# Fitting a minibinder to the helices and strand edge of an SDR oxidoreductase

How do you cover a greasy protein surface when a polar strand runs through it? Nonpolar side chains favor burial, but the strand's backbone needs new hydrogen-bond partners once water is pushed away. That was the problem facing a 93-residue minibinder on this target, an SDR family oxidoreductase from Pseudomonadota. Nobody measured binding here; every structure and effect came from a computational prediction.

The target sequence was: MGTINAAIEALAKAFAERGIDGGVQVNCVSPGAVMTGRRLAMLEKSAAARQVDVDTAKAGFLRQAGIKRFGAPEEIADLIAFSVSPSARWMTGTVLRMDGGEIRAV

The binder started as: SRRARLARAFVEPDVDAEDRVVRRLRRLLRRVPERLRRDPRARALPRLRAAALVLDGQALIFLYDRDDPEHPIVMSGRPPRVERFLEELFPER

A model of the two together, with the target as the first chain:
């Protein structure tokens, strides 16, 4: 899990360096726990395996992650919209983390 | 809407090809997964996928792991600049 994320972030940095003279920005988006259909399906599967309802599985996830709520896809969309706007022209080669304060190893 | 399109692209980054610019970008992107498997910097990323979106005159390229599409690389710029960039990163051979 962390090895794949580190690799994609390193690749983004390398591409960003190549893009500077060509007018191309390259950033990596590193969201926290966003409530997507994929995440809901994962929580439903976990809840079934543990014989609890999905709301209990969600609460457990949030508690373990140290966040008060899941993010919305629209919040990540707003981040991406900013990152490609004229206001963010000076932002390239970085990791854009938006995670509600999630507690992570490493 | 613009926000809804980005939210959808973030969670389900499908290439949707009715725009002439998107179709051109999509052709360039078809070589990206194979080329990235040969790149030493991408050795740990065997399942990269790519998608394209045009928004407010900017070409956006999402590069993402098939199994974790929610952690993408986002490349952005005016379409001719992005097209040239992709050609330089992933040349035809």
């Amino acid at each position: 899990m962390g090895t794949i994320n580190a690799a994609i972030e390193a690749l983004a940095k390398a591409f960003a360096e190549r893009g500077i003279d060509g007018g191309v920005q390259v950033n990596c988006v590193s969201p926290g726990a966003v409530m997507t259909g994929r995440r809901l399906a994962m929580l439903e599967k976990s809840a079934a395996a543990r014989q609890v309802d999905v709301d209990t599985a969600k609460a457990g996830f949030l508690r373990q992650a140290g966040i008060k709520r899941f993010g919305a896809p629209e919040e990540i969309a707003d981040l991406i919209a900013f990152s490609v706007s004229p206001s963010a022209r000076w932002m390239t080669g970085t990791v854009l983390r938006m995670d509600g304060g999630e507690i992570r190893a490493v | 809407s613009r926000r809804a399109r980005l939210a959808r692209a973030f969670v389900e980054p499908d290439v949707d090809a009715e725009d002439r610019v998107v179709r051109r970008l999509r052709r360039l992107l078809r070589r990206v997964p194979e080329r990235l498997r040969r790149d030493p910097r991408a050795r740990a990323l065997p399942r990269l996928r790519a998608a394209a979106l045009v928004l407010d005159g900017q070409a956006l390229i999402f590069l993402y792991d098939r199994d974790d599409p929610e952690h993408p690389i986002v490349m952005s710029g005016r379409p001719p600049r992005v097209e040239r960039f992709l050609e330089e990163l992933f040349p035809e051979r």

In the starting model, binder residues Pro72, Val74 and Ser76 made backbone hydrogen bonds with the target strand at Val29, Asn27 and Gln25. The binder's first helix lay against the target helix spanning Pro73 to Ala81, while binder residues Leu63, Ile73, Met75, Phe85 and Leu89 gathered around the target's Phe15.

## L45F

The first mutant, L45F, scored about level with the starting design and was set aside. In this binder loop, leucine and phenylalanine both rested against the target's Ala7 and Ile8, so the larger side chain found no new partner.

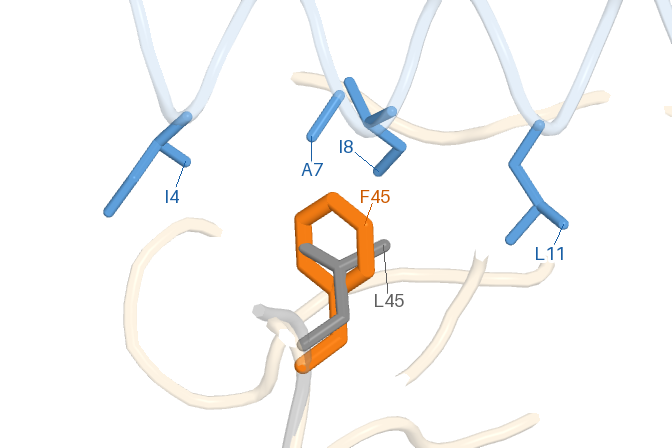
L45F beside target residues Ile4, Ala7, Ile8 and Leu11, with the old side chain in gray, the new one in orange and the target's residues in blue. Throughout, dashed lines are the polar contacts of just the one model drawn; a bond that most other predictions lack is treated as absent in the text.

## R3H+M75Y+L89E

R3H+M75Y+L89E was predicted to impair binding and was dropped. In the binder's first helix, Arg3 had touched target Glu74 and formed a salt bridge with Asp78; histidine kept only Asp78, through a hydrogen bond. Binder Tyr75 retained methionine's partners, while Glu89 traded leucine's contact with target Phe15 for a salt bridge to Arg18. Weaker charge pairing at Asp78 or poorer cover for Phe15 could have been responsible, but the mutations were not separated.

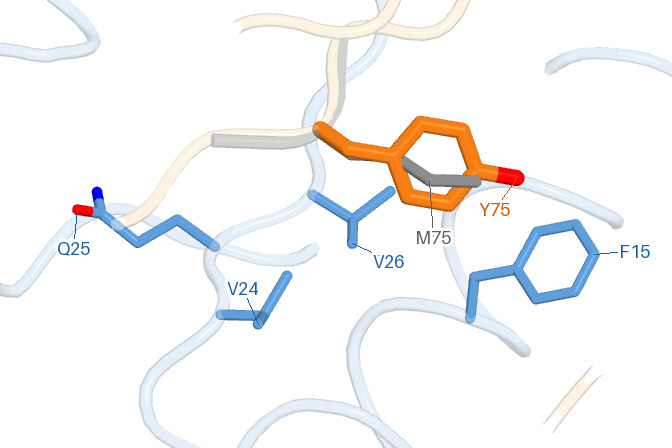
M75Y with target residues Phe15, Val24, Gln25 and Val26.

## L6A+L63Y+H71F

L6A+L63Y+H71F scored far below the starting design. Binder Leu6 had spanned the target's Ala77, Ile80 and Ala81, whereas alanine reached only Ala77. Binder Tyr63 stayed against target Phe15, and Phe71 met more of the target strand but lacked histidine's hydrogen bond to Glu9. Lost nonpolar burial and a lost polar partner were both plausible costs.

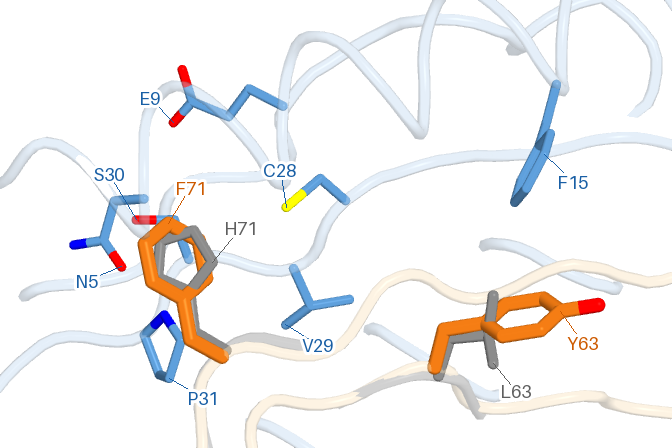
H71F and L63Y with target residues including Asn5, Glu9, Phe15 and Ser30.

## M75I

M75I was expected to leave affinity essentially unchanged, so methionine stayed. From the binder's third strand, Met75 had reached target Phe15 and Val26. The shorter, branched isoleucine kept only Val26, and binder Ile73 also lost Phe15. Apparently, some of the cover around that ring was dispensable.

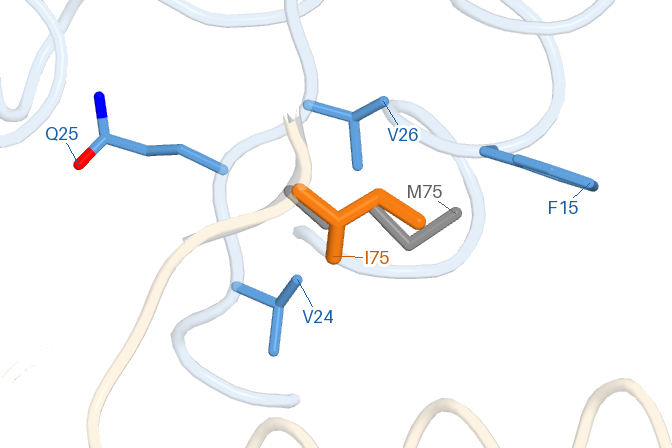
M75I with target residues Phe15, Val24, Gln25 and Val26.

## L45R+M75F+S76P

L45R+M75F+S76P was computed to be highly unfavorable and was discarded. The binder could not be placed reliably, leaving no new contacts to interpret. Chemistry did suggest a suspect: binder Ser76 had paired its backbone with target Gln25, and proline, which lacks an amide hydrogen, often disrupts strands. That remained an inference, since the other mutations came with it.

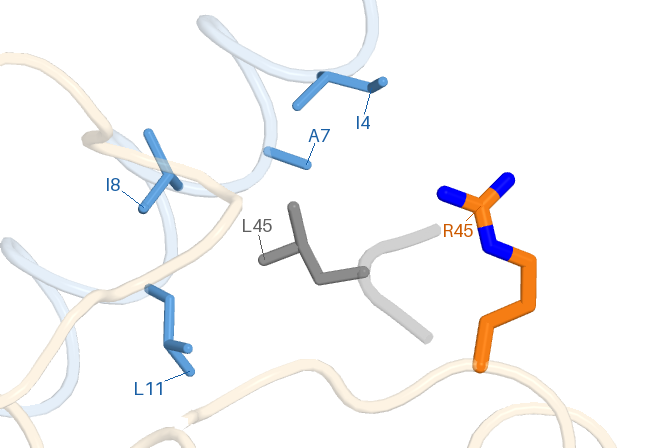
L45R, with the mutant laid onto the earlier design's pose, near target residues Ile4, Ala7, Ile8 and Leu11.

## V11Q+F85V+F90W

The V11Q+F85V+F90W mutant was expected to be a much weaker binder and went no further. Phe85, on the binder's third helix, had nestled among target Phe15, Arg18, Gly19, Val24 and Val26; valine made no lasting contact. Binder Gln11 still met target Thr36 and Pro73, and Trp90 found target Arg18 and Gly22, but the binder as a whole sat differently. Losing the Phe85 ring seemed the likeliest cause, though no mutant isolated it.

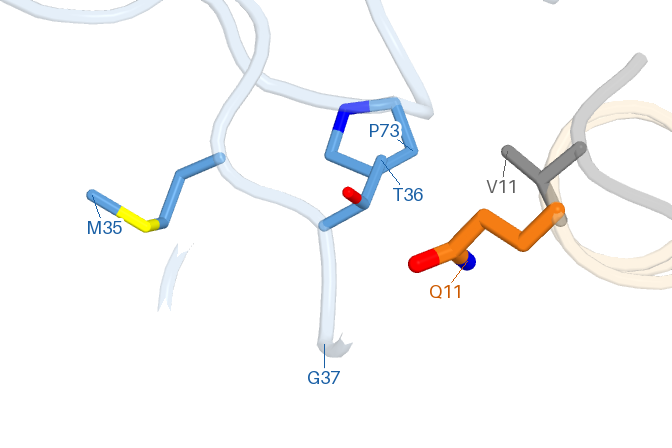
V11Q with target residues Met35, Thr36, Gly37 and Pro73.

## L6F

With L6F, predicted binding hardly moved, and leucine was retained. The new ring kept the target's Ala77 and Ala81 but missed Ile80, while binder Leu36 picked up target Leu11. This helix position seemed to accept either large nonpolar side chain.

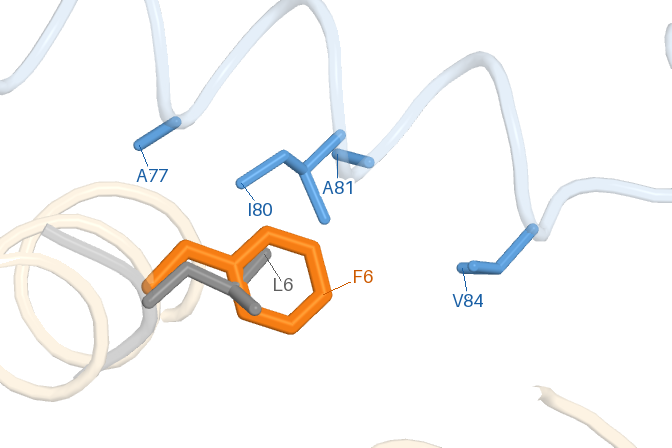
L6F with target residues Ala77, Ile80, Ala81 and Val84.

## L45F+P72V+R81A

L45F+P72V+R81A scored on a par with the starting design and was not adopted. Binder Phe45 now also reached target Ile4, Val72 preserved the backbone hydrogen bond to target Val29, and Ala81 remained as peripheral as the arginine had been. A salt bridge even appeared between binder Glu70 and target Arg39, yet the added contacts brought no clear net benefit.

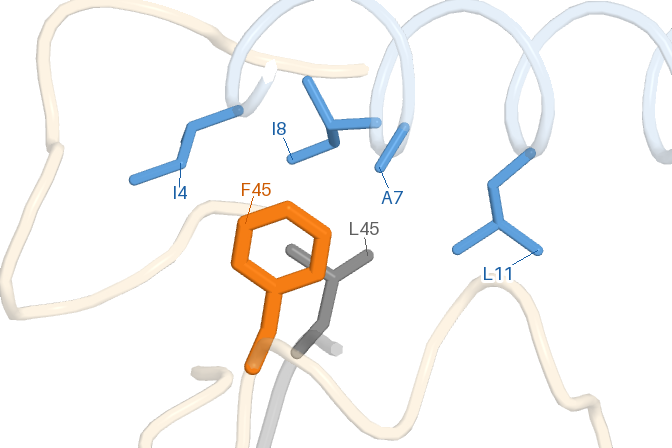
L45F with target residues Ile4, Ala7, Ile8 and Leu11.

## L36S+R41H+F90Y

L36S+R41H+F90Y was predicted to impair binding severely and was rejected. Binder Leu36 and Phe90 had only grazed target Phe15, and Arg41 had leaned on target Ala14. The mutant had no dependable placement, and those modest contacts did not explain so large a loss. Perhaps the mutations disturbed the binder's own fold.

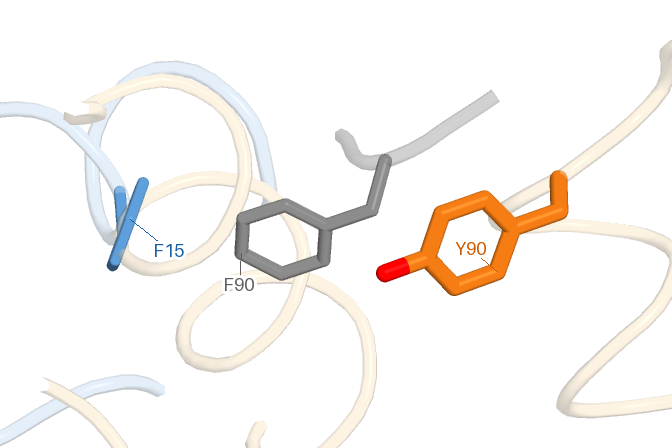
F90Y, with the mutant superimposed on the earlier design's pose, beside target Phe15.

## M75F

On its own, M75F was computed to be roughly neutral and was not kept. Like methionine, the ring touched target Phe15 and Val26, although binder Leu63 lost the former and Phe85 the latter. Position 75 had now tolerated flexible, branched and aromatic side chains, suggesting that exact shape mattered little.

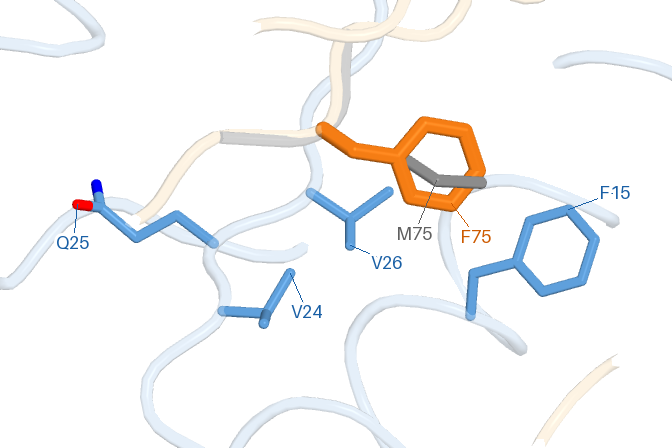
M75F with target residues Phe15, Val24, Gln25 and Val26.

## P72G

P72G scored about the same as the starting design, which stayed in place. Glycine gave up proline's nonpolar contact with target Val29 but held the backbone hydrogen bond, just as valine had. This loop position probably contributed mainly through its main chain.

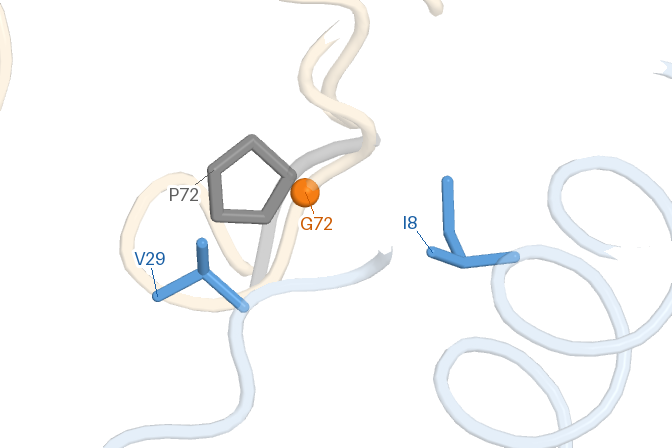
P72G with target residues Ile8 and Val29.

## A44R

Little change in affinity was expected from A44R, and it was left behind. The binder's loop alanine had skimmed target Ile4 and Ala7, while arginine stretched to Thr3. It formed no salt bridge, and a flexible side chain touching the rim presumably offered little.

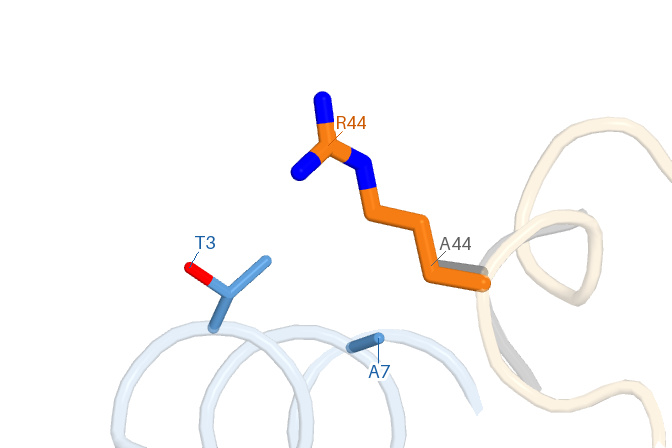
A44R with target residues Thr3 and Ala7.

## L45R

L45R alone was predicted neither to improve nor to impair binding appreciably, so leucine remained. Arginine abandoned the target's Ala7 and Ile8 and merely brushed Leu11, implying that this loop contact carried little weight. With L45R and M75F each tolerated singly, suspicion for their earlier triple mutant fell more heavily on S76P, although a combined effect was still possible.

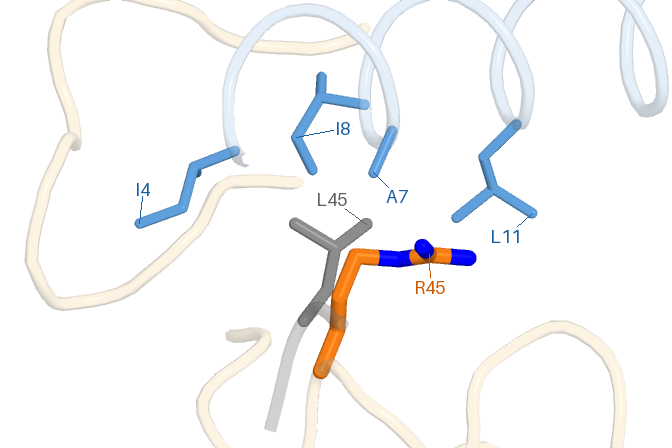
L45R with target residues Ile4, Ala7, Ile8 and Leu11.

## R81H

R81H was computed to make little difference, leaving the starting sequence as the best design so far. From the binder's third helix, arginine and histidine both made only glancing contact with the target around Gly22, Gly23 and Val24. There seemed to be little at stake.

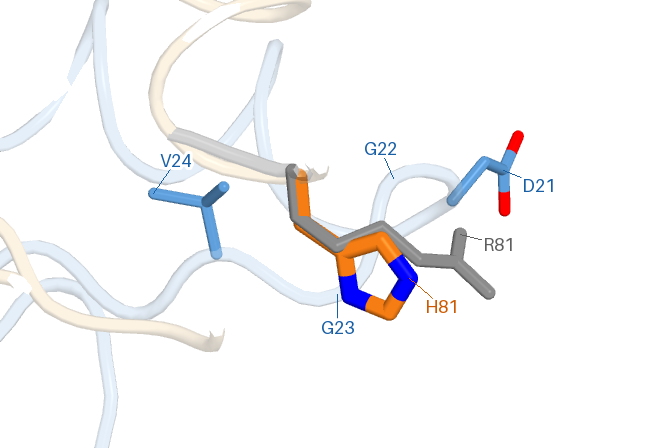
R81H with target residues Asp21, Gly22, Gly23 and Val24.

## F10W

F10W was expected to enhance affinity, and this mutant became the best design so far. Phe10, in the binder's first helix, had sat among the target's Pro31, Pro73 and Ile76. Tryptophan kept those partners and extended to Val34, Thr36 and Ile80. Elsewhere, binder Arg41 gained target Leu11, and binder Ala44 gained target Thr3.

Here a single mutation could take the credit. The broad indole probably filled the largely nonpolar hollow between the target's loop and helix more completely than a phenyl ring could.

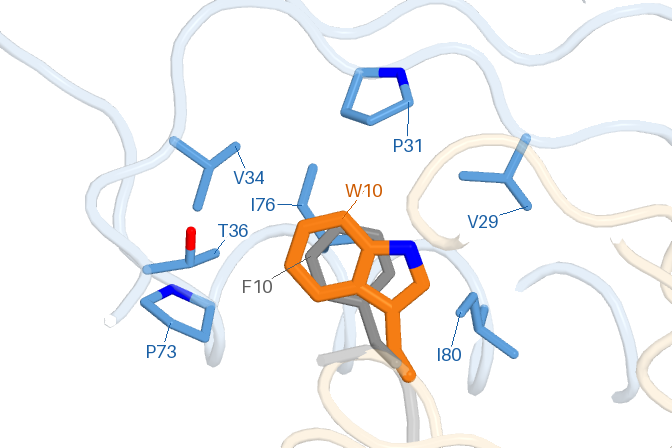
F10W with target residues including Pro31, Val34, Thr36, Pro73, Ile76 and Ile80.

## A17D+P33V+M75I

Added to the F10W design, A17D+P33V+M75I was predicted to improve binding, and all three mutations were carried forward. Neither binder position 17, in a loop, nor position 33, in the second helix, contacted the target consistently before or after. Binder Ile75 again kept target Val26 and lost Phe15. Meanwhile, binder Leu36 gained target Leu11, and binder Glu88 formed a backbone hydrogen bond with target Arg18, while the contacts recently gained by binder Arg41 and Ala44 disappeared.

Contacts at the mutated positions did not explain the gain. Because M75I alone had been neutral in the starting design, an indirect effect seemed plausible, perhaps a helix settling differently without its proline. No individual mutation could be credited.

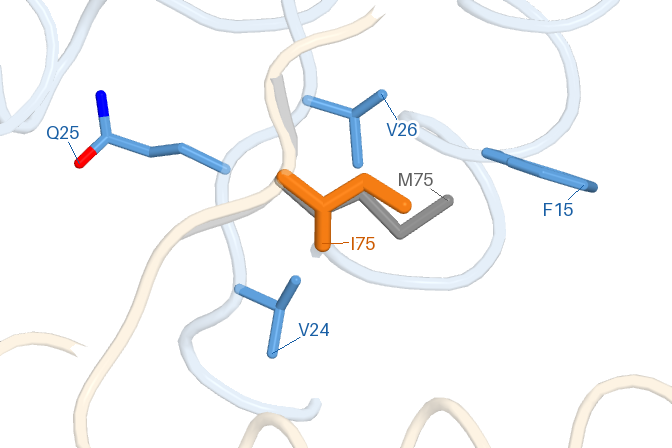
M75I with target residues Phe15, Val24, Gln25 and Val26.

## W10I

W10I was expected to reduce affinity relative to the best design so far, so tryptophan stayed. Isoleucine touched the target helix at Ile76, Ala77 and Ile80 but let go of Pro31, Val34, Thr36 and Pro73. A new salt bridge between binder Glu70 and target Arg38 did not compensate. Taken with phenylalanine, this suggested that the hollow rewarded breadth and reach as well as nonpolar character.

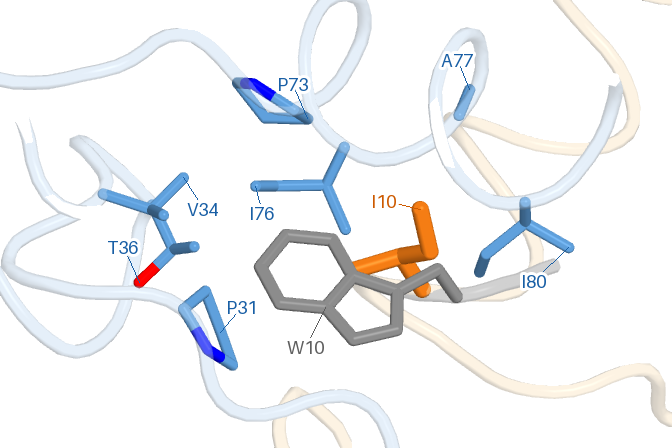
W10I with target residues Pro31, Val34, Thr36, Pro73, Ile76, Ala77 and Ile80.

## F10W+A17D+P33V+M75I

The best design overall carried F10W+A17D+P33V+M75I. It was expected to be a much stronger binder than the starting design, and its interface was predicted with confidence.

Its sequence was: SRRARLARAWVEPDVDDEDRVVRRLRRLLRRVVERLRRDPRARALPRLRAAALVLDGQALIFLYDRDDPEHPIVISGRPPRVERFLEELFPER

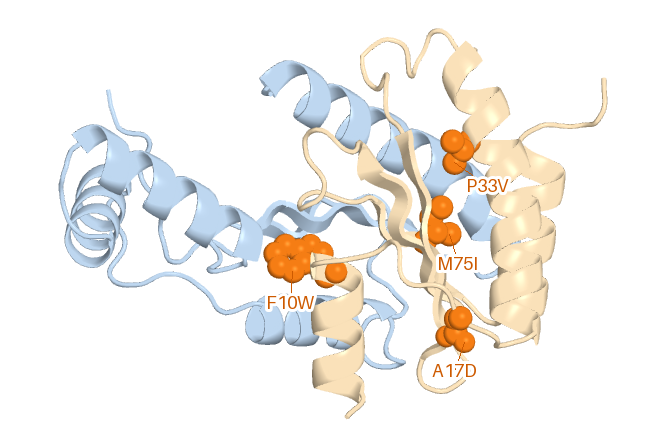
The whole final complex, with the target in pale blue, the binder in pale orange and the side chains changed by F10W+A17D+P33V+M75I as orange spheres.

So what did this target want from a binder? Most clearly, the predictions favored a broad aromatic side chain at binder position 10, where tryptophan bridged the target's Pro31 to Thr36 segment and the helix bearing Ile76 and Ile80. Nearby, the favored design kept a large nonpolar residue at binder position 6 and Arg3 opposite target Asp78. It satisfied the target strand through the backbones of binder positions 72, 74 and 76. Around target Phe15 it placed the binder's Leu36, Leu63, Phe85 and Leu89, with nonpolar Ile73 and Ile75 covering the adjacent surface.

Binder positions 44, 45, 72, 75 and 81 tolerated different side chains without a clear gain from any single swap. The predictions argued directly against shrinking position 10. More tentatively, because the evidence came from combined mutations, they argued against small residues at 6 and 85, polar residues at 36 and 89, losing the polar partnerships of 3 and 71, and proline at 76 in the pairing strand.